# Substitutions in a minibinder against a VRR-NUC domain protein

The target is a VRR-NUC domain-containing protein from Muribaculaceae, possibly just one domain of it: MAQRKYSKNAAESEKSLERYLCELTKAAGGLPLKYYNPNATGYPDRILLFPDGAVIWVEMKTAGQLPTSLQAERIRRLREDMGQTVYICDSRRKAEQIIDRWKNPRHPGGRGKKGGES

The starting binder has 66 residues and two helices: MSEDRPILRRARAGLRRSFRRFLERRKRSSGPEELRQEREINERAAARMIEAIERAFREEERRRRR

Folding the sequences together gives this model.
């Protein structure tokens, strides 16, 4: 129980979190694609496609790590210039919240999300 | 195998819908000339994004094969 936070906590490494997010995405019926663009760096690593046509971009980070200035600018462009949904995922809880927000498109601050997930 | 193509097709349509809805919102708060310029930039960006998603889809298909 308490040990999950300190010992082999797979959700804390970036690759571990990415794998967890991909598993959650597949379980929800989505397709987690890896984004690659050799002509422009700094874009998020994952694009999640869902059966209803939703597209969600996710930048993977370890806990407490912030996007670089270039990554932040790419995220801003996606959000503000292209109307895209972009998240930064730095924990297993964040990965769960990302999927939950797709399932419940109302405010995540409202009472519309599943109460047990927090 | 081919079941992932409907997801890709719907994502493409959803992206275009999201882009149109976003542009409609901006039209309320921007002047007509700025809106025209933003639309052109965003149409090119949307086209590049669709190409990148299709490339990512092909790479995922390739990885799934043995």
């Amino acid at each position: 129980m308490a040990q999950r936070k300190y010992s082999k906590n797979a959700a804390e490494s970036e690759k571990s979190l990415e794998r967890y997010l991909c598993e959650l995405t597949k379980a929800a019926g989505g397709l987690p694609l890896k984004y690659y663009n050799p002509n422009a760096t700094g874009y998020p690593d994952r694009i999640l496609l869902f059966p209803d046509g939703a597209v969600i971009w996710v930048e993977m980070k370890t806990a407490g790590q912030l996007p670089t200035s270039l990554q932040a600018e790419r995220i801003r462009r996606l959000r503000e210039d292209m109307g895209q949904t972009v998240y930064i995922c730095d924990s297993r809880r964040k990965a769960e919240q990302i999927i939950d927000r797709w399932k419940n498109p109302r405010h995540p601050g409202g009472r519309g999300k599943k109460g047990g997930e927090s | 195998m081919s079941e992932d193509r409907p997801i890709l097709r719907r994502a493409r349509a959803g992206l275009r819908r999201s882009f149109r809805r976003f542009l409609e919102r901006r039209k309320r708060s921007s002047g007509p000339e700025e809106l025209r310029q933003e639309r052109e930039i965003n149409e090119r960006a949307a086209a590049r994004m669709i190409e990148a998603i299709e490339r990512a889809f092909r790479e995922e298909e390739r990885r799934r094969r043995r």

The target's site combines hydrophobic strand residues (Leu31, Leu33, Ile47, Leu49, Val55, Trp57), loop tyrosines (Tyr35, Tyr36, Tyr43) and a helix ending in Asp81 and Met82. Nothing here has been assayed; all structures and effects on binding are a model's predictions.

## Arg10 to Lys, Gly14 to Pro

In the binder's first helix, Arg10 hydrogen-bonds to the backbone of target Pro51, and Gly14 grazes target Gly53. Predicted affinity falls sharply from the start. The model finds no reliable placement, plausibly because proline disrupts the helix, though the shorter lysine may contribute.

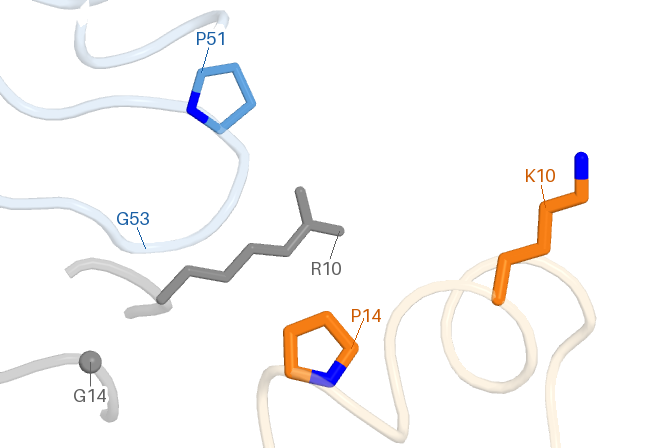
Arg10 to Lys and Gly14 to Pro, overlaid on the earlier pose, with old side chains gray, new ones orange, and target Pro51 and Gly53 blue. Throughout, dashed lines are the polar contacts of just the one model drawn; only those that persist from model to model count as bonds in the text.

## Met49 to Leu, Arg55 to Glu

On the binder's second helix, Met49 rests against target Trp57, Met82 and Gln84, while Arg55 brushes target Tyr36. The pair is predicted to be neutral, so the start remains the running best. Leucine keeps those partners and adds target Leu78, apparently serving much as methionine does; glutamate makes no lasting contact.

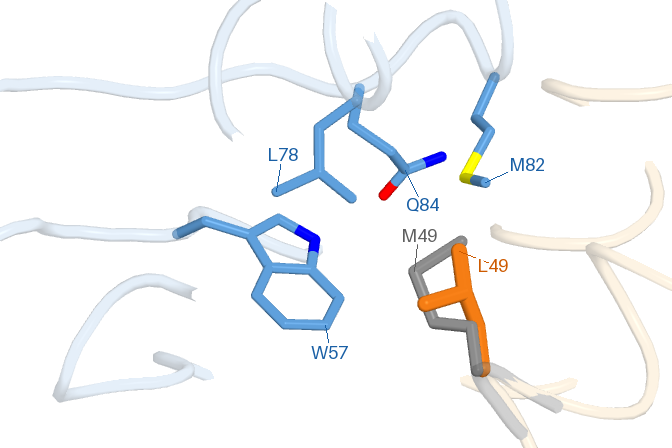
Met49 to Leu among target Trp57, Leu78, Met82 and Gln84.

## Leu8 to Met, Glu60 to Tyr

Binder Leu8 just reaches target Leu49, and binder Glu60 lies against target Leu33. Predicted affinity rises, making this the running best. The methionine stays marginal, but the tyrosine covers target Leu31, Pro32 and Leu33, and binder Asn42 gains target Met82. A ring probably suits this nonpolar patch better than a carboxylate, although neither substitution is tested alone.

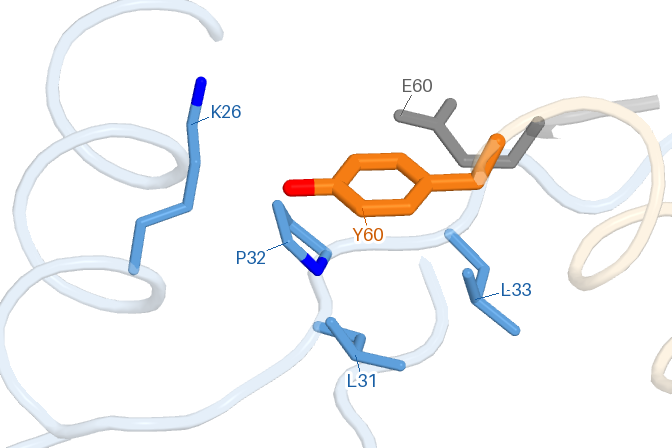
Glu60 to Tyr beside target Leu31, Pro32 and Leu33.

## Ala11 to Pro, Phe19 to Ala

In the binder's first helix, Ala11 sits on target Leu49 and Phe19 on target Met82 and Gln84. By the model, this design is far less likely to bind than the running best. It has no dependable pose, which could reflect a distorted helix, the missing ring, or both.

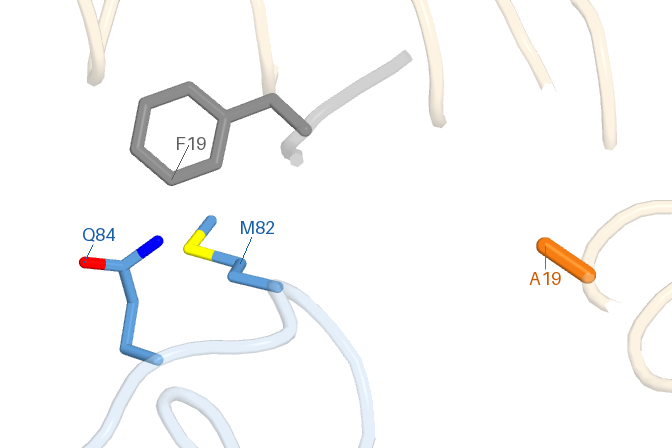
Phe19 to Ala, overlaid on the earlier pose near target Met82 and Gln84.

## Asn42 to Leu

Asn42, in the binder's second helix, contacts target Met82. The substitution is expected to reduce affinity. The binder docks differently, with the leucine only skimming target Leu31, so the polar asparagine may help set the orientation.

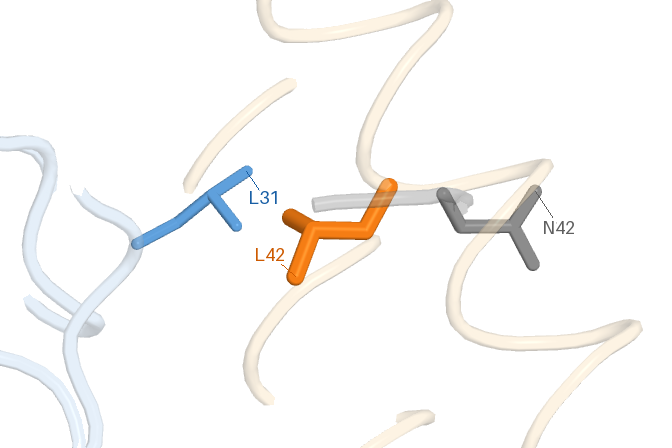
Asn42 to Leu near target Leu31, with the old binder overlaid on the new pose.

## Ala52 to Phe, Ile53 to Ala

Binder Ala52 meets target Tyr35, and its neighbor Ile53 meets target Ile47 and Leu49. Together, the substitutions are predicted to be deleterious. Phenylalanine reaches target Tyr35, Ala40 and Tyr43, but the new alanine only grazes target Leu33 and Ile47. Lost packing on the strands may outweigh the gain at the loop.

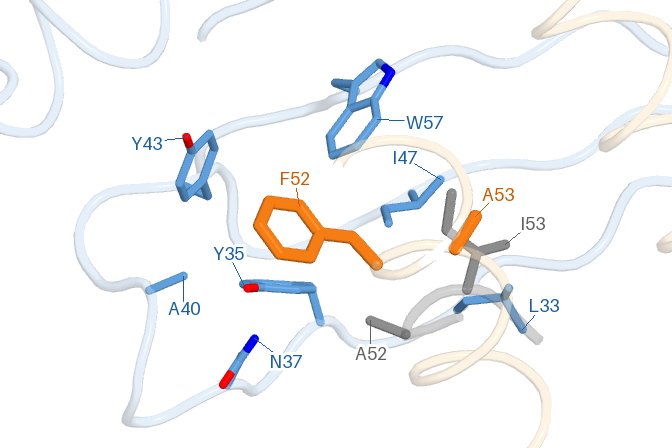
Ala52 to Phe and Ile53 to Ala near target Tyr35, Tyr43 and Ile47.

## Leu15 to Ile, Phe57 to Thr

Binder Leu15 leans on target Val55, and binder Phe57 on target Leu31. Predicted affinity drops steeply, and no convincing complex emerges. Both replacements are beta-branched, which helices tend to disfavor, and threonine also gives up hydrophobic surface; either could be responsible.

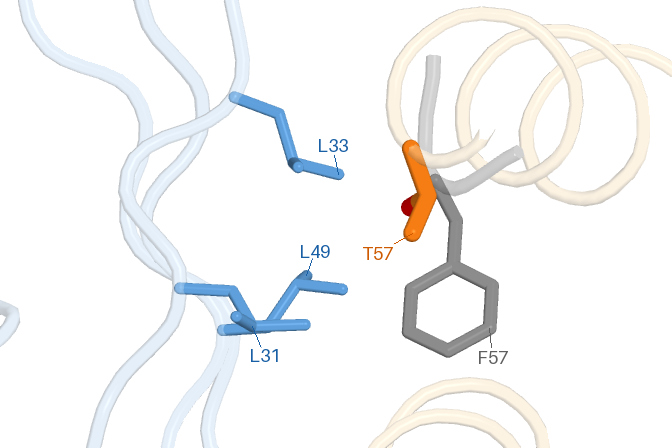
Phe57 to Thr with target Leu31, Leu33 and Leu49.

## Ala46 to Leu

Ala46, in the binder's second helix, has no consistent target partner. With leucine, the design is more likely to bind, by the model, and becomes the running best. The leucine only brushes target Met82, while binder Phe57 gains target Leu33, so the benefit may be indirect, through how the helices sit.

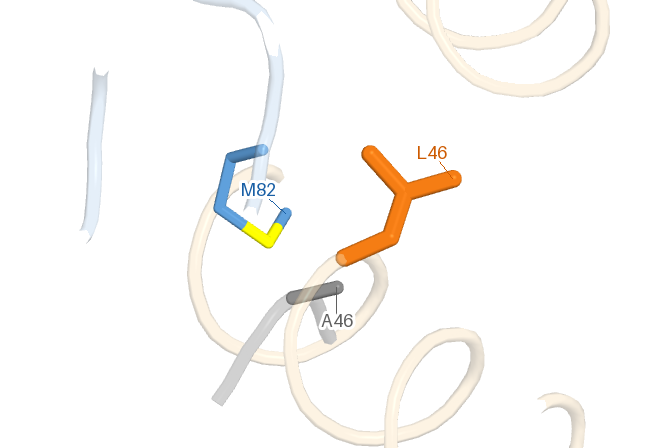
Ala46 to Leu near target Met82.

## Leu15 to Met, Phe19 to Trp

Binder Leu15 now lightly touches target Gln84, and binder Phe19 rests on target Met82. Predicted affinity falls. Methionine reaches target Val55, but tryptophan trades target Met82 for a glancing contact with target Asp81, suggesting that the larger ring fits poorly.

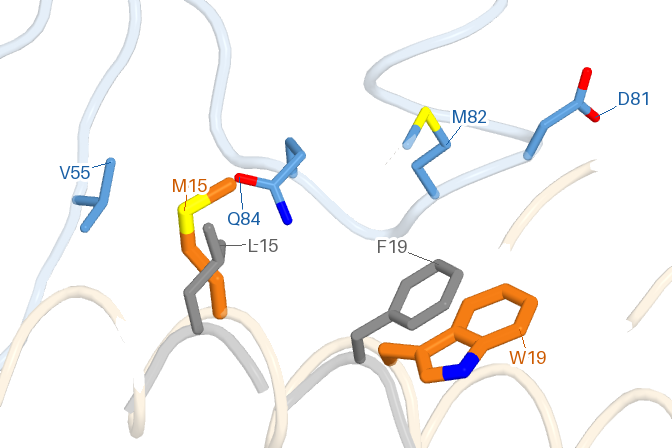
Leu15 to Met and Phe19 to Trp with target Val55, Asp81, Met82 and Gln84.

## Phe19 to Ile

Here binder Phe19, on target Met82, changes alone. The substitution is predicted to be strongly deleterious. Isoleucine keeps the same partner, so the contacts don't explain the loss; the flat ring's shape may matter.

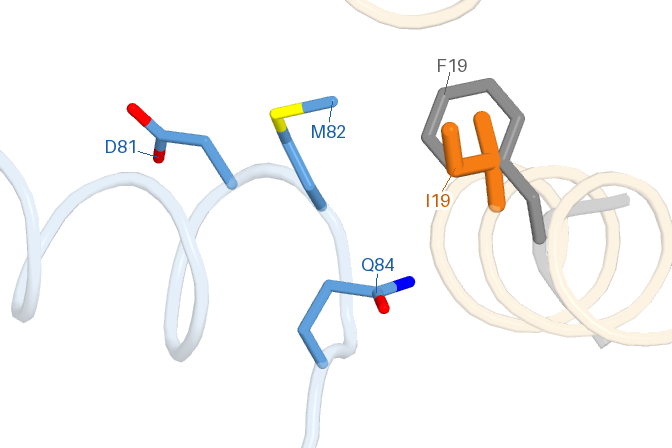
Phe19 to Ile beside target Asp81, Met82 and Gln84.

## Ala45 to Met, Ala52 to Ile

On the binder's second helix, Ala45 contacts target Met82, while Ala52 just reaches target Tyr35 and Asn37. The pair is expected to enhance affinity, and both join the running best. Methionine spans target Asp81 and Met82, and isoleucine engages target Tyr35, Tyr43 and Trp57. Each plausibly fills space that alanine leaves open.

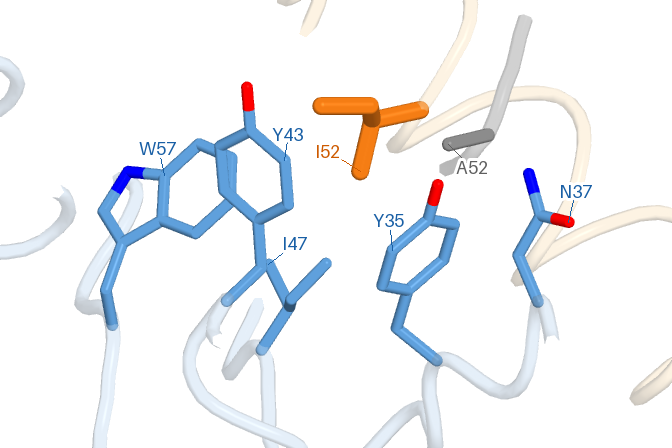
Ala52 to Ile among target Tyr35, Tyr43 and Trp57.

## Ala11 to Asn, Arg21 to Asp

Binder Ala11 sits against target Leu49, whereas binder Arg21 has no stable target contact. The model makes this design much less likely to bind and cannot place it reliably. Asparagine may be too large and polar for the spot, and aspartate may weaken the helix.

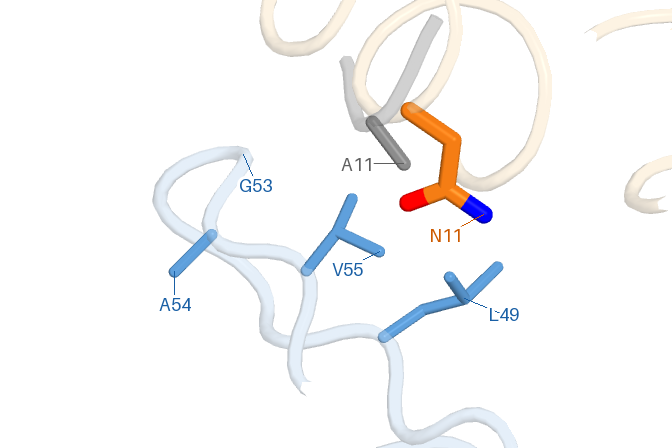
Ala11 to Asn, overlaid on the earlier pose near target Leu49, Gly53 and Val55.

## Ile7 to Thr, Arg55 to Asp

Binder Ile7 contacts target Leu49; binder Arg55 now hydrogen-bonds to the backbone of target Tyr36 and touches target Asn37. A large fall in predicted affinity follows, with no trustworthy pose. Lost hydrophobic packing or aspartate's low helix propensity could account for it.

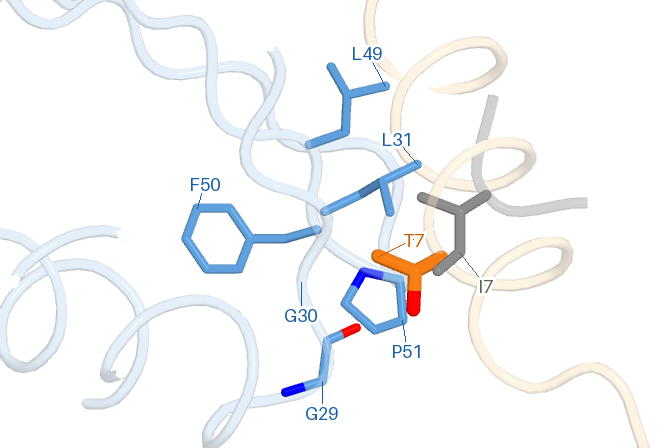
Ile7 to Thr, overlaid on the earlier pose near target Leu31, Leu49 and Pro51.

## Arg10 to His, Glu59 to Trp

Binder Arg10 bonds to the backbone of target Pro51, and binder Glu59 skims target Tyr36. These substitutions are expected to reduce affinity greatly. Histidine keeps the hydrogen bond and tryptophan grazes target Lys34, while binder Asp4 and Phe22 lose some packing. The contacts don't clearly explain so large an effect.

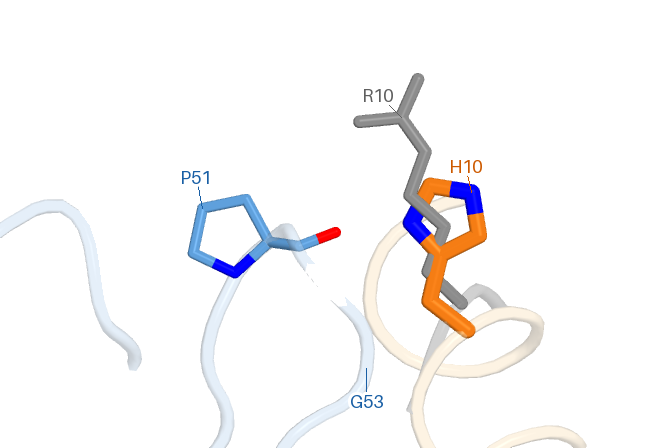
Arg10 to His beside target Pro51 and Gly53.

## Phe22 to Val, Arg55 to Glu

Binder Phe22 lies across target Glu80 through Gly83, and binder Arg55 engages target Tyr36 and Asn37. Predicted affinity rises, and both substitutions enter the running best. Valine retains only target Asp81 and glutamate has no steady partner, but binder Ile7, Leu15 and Ser18 gain target Phe50, Val55 and Gly83, respectively. Perhaps the smaller residue lets the first helix settle, or glutamate offsets the binder's positive charge.

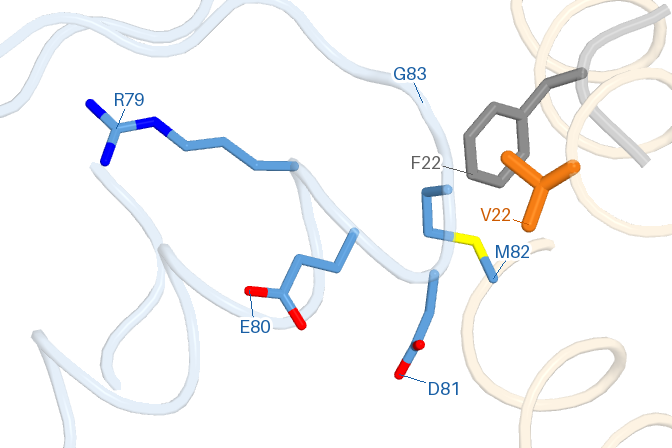
Phe22 to Val near target Glu80, Asp81, Met82 and Gly83.

## Ala11 to Gly

This removes the methyl group that binder Ala11 presents to target Leu49. By the model, binding becomes far less likely. Glycine only brushes target Gly53 and Val55, and binder Asn42, Met45 and Ile53 also lose contacts. The methyl probably provides both a close fit and helix stability.

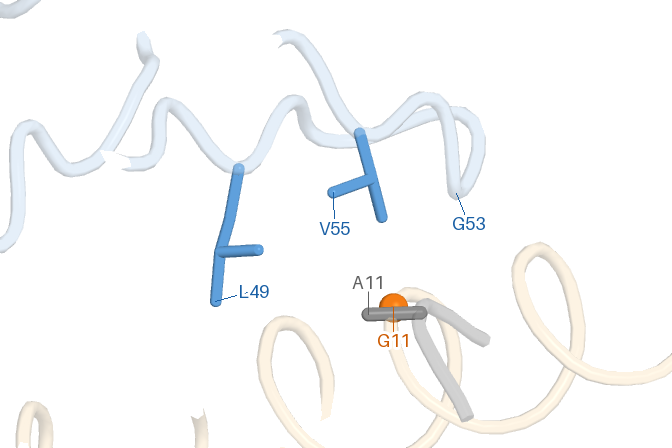
Ala11 to Gly with target Leu49, Gly53 and Val55.

## What the target wants from a binder

The best design, far more likely to bind than the start by the model, carries Leu8 to Met, Phe22 to Val, Ala45 to Met, Ala46 to Leu, Ala52 to Ile, Arg55 to Glu and Glu60 to Tyr: MSEDRPIMRRARAGLRRSFRRVLERRKRSSGPEELRQEREINERMLARMIEIIEEAFREYERRRRR

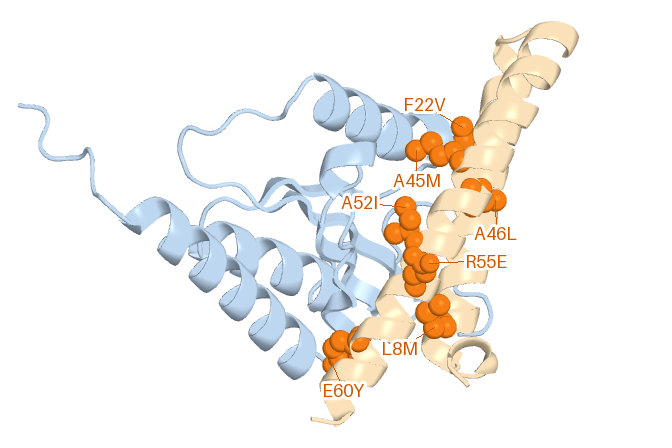
The final complex, with the target pale blue, the binder pale orange and substituted side chains as orange spheres.

The predictions favor hydrophobic cover over the target's strands. Binder Ile7, Ala11 and Ile53 surround target Leu49, binder Leu15 meets target Val55, and the rings of binder Phe57 and Tyr60 cover target Leu31 and Leu33.

Around target Met82 and Tyr43, they favor binder Phe19 and medium-sized nonpolar side chains at binder positions 45, 46, 49 and 52. Polar binder residues complete the modelled interface: Arg10 bonds to the backbone of target Pro51, Asn42 to target Arg77 and Arg63 to target Tyr36, while Arg26 forms a salt bridge with target Asp81.

The clearest things to avoid in the binder, each predicted to be deleterious alone, are glycine at 11, isoleucine at 19 and leucine at 42. Paired substitutions argue less firmly against prolines in the middle of the first helix and against smaller or more polar residues at 7, 53 and 57.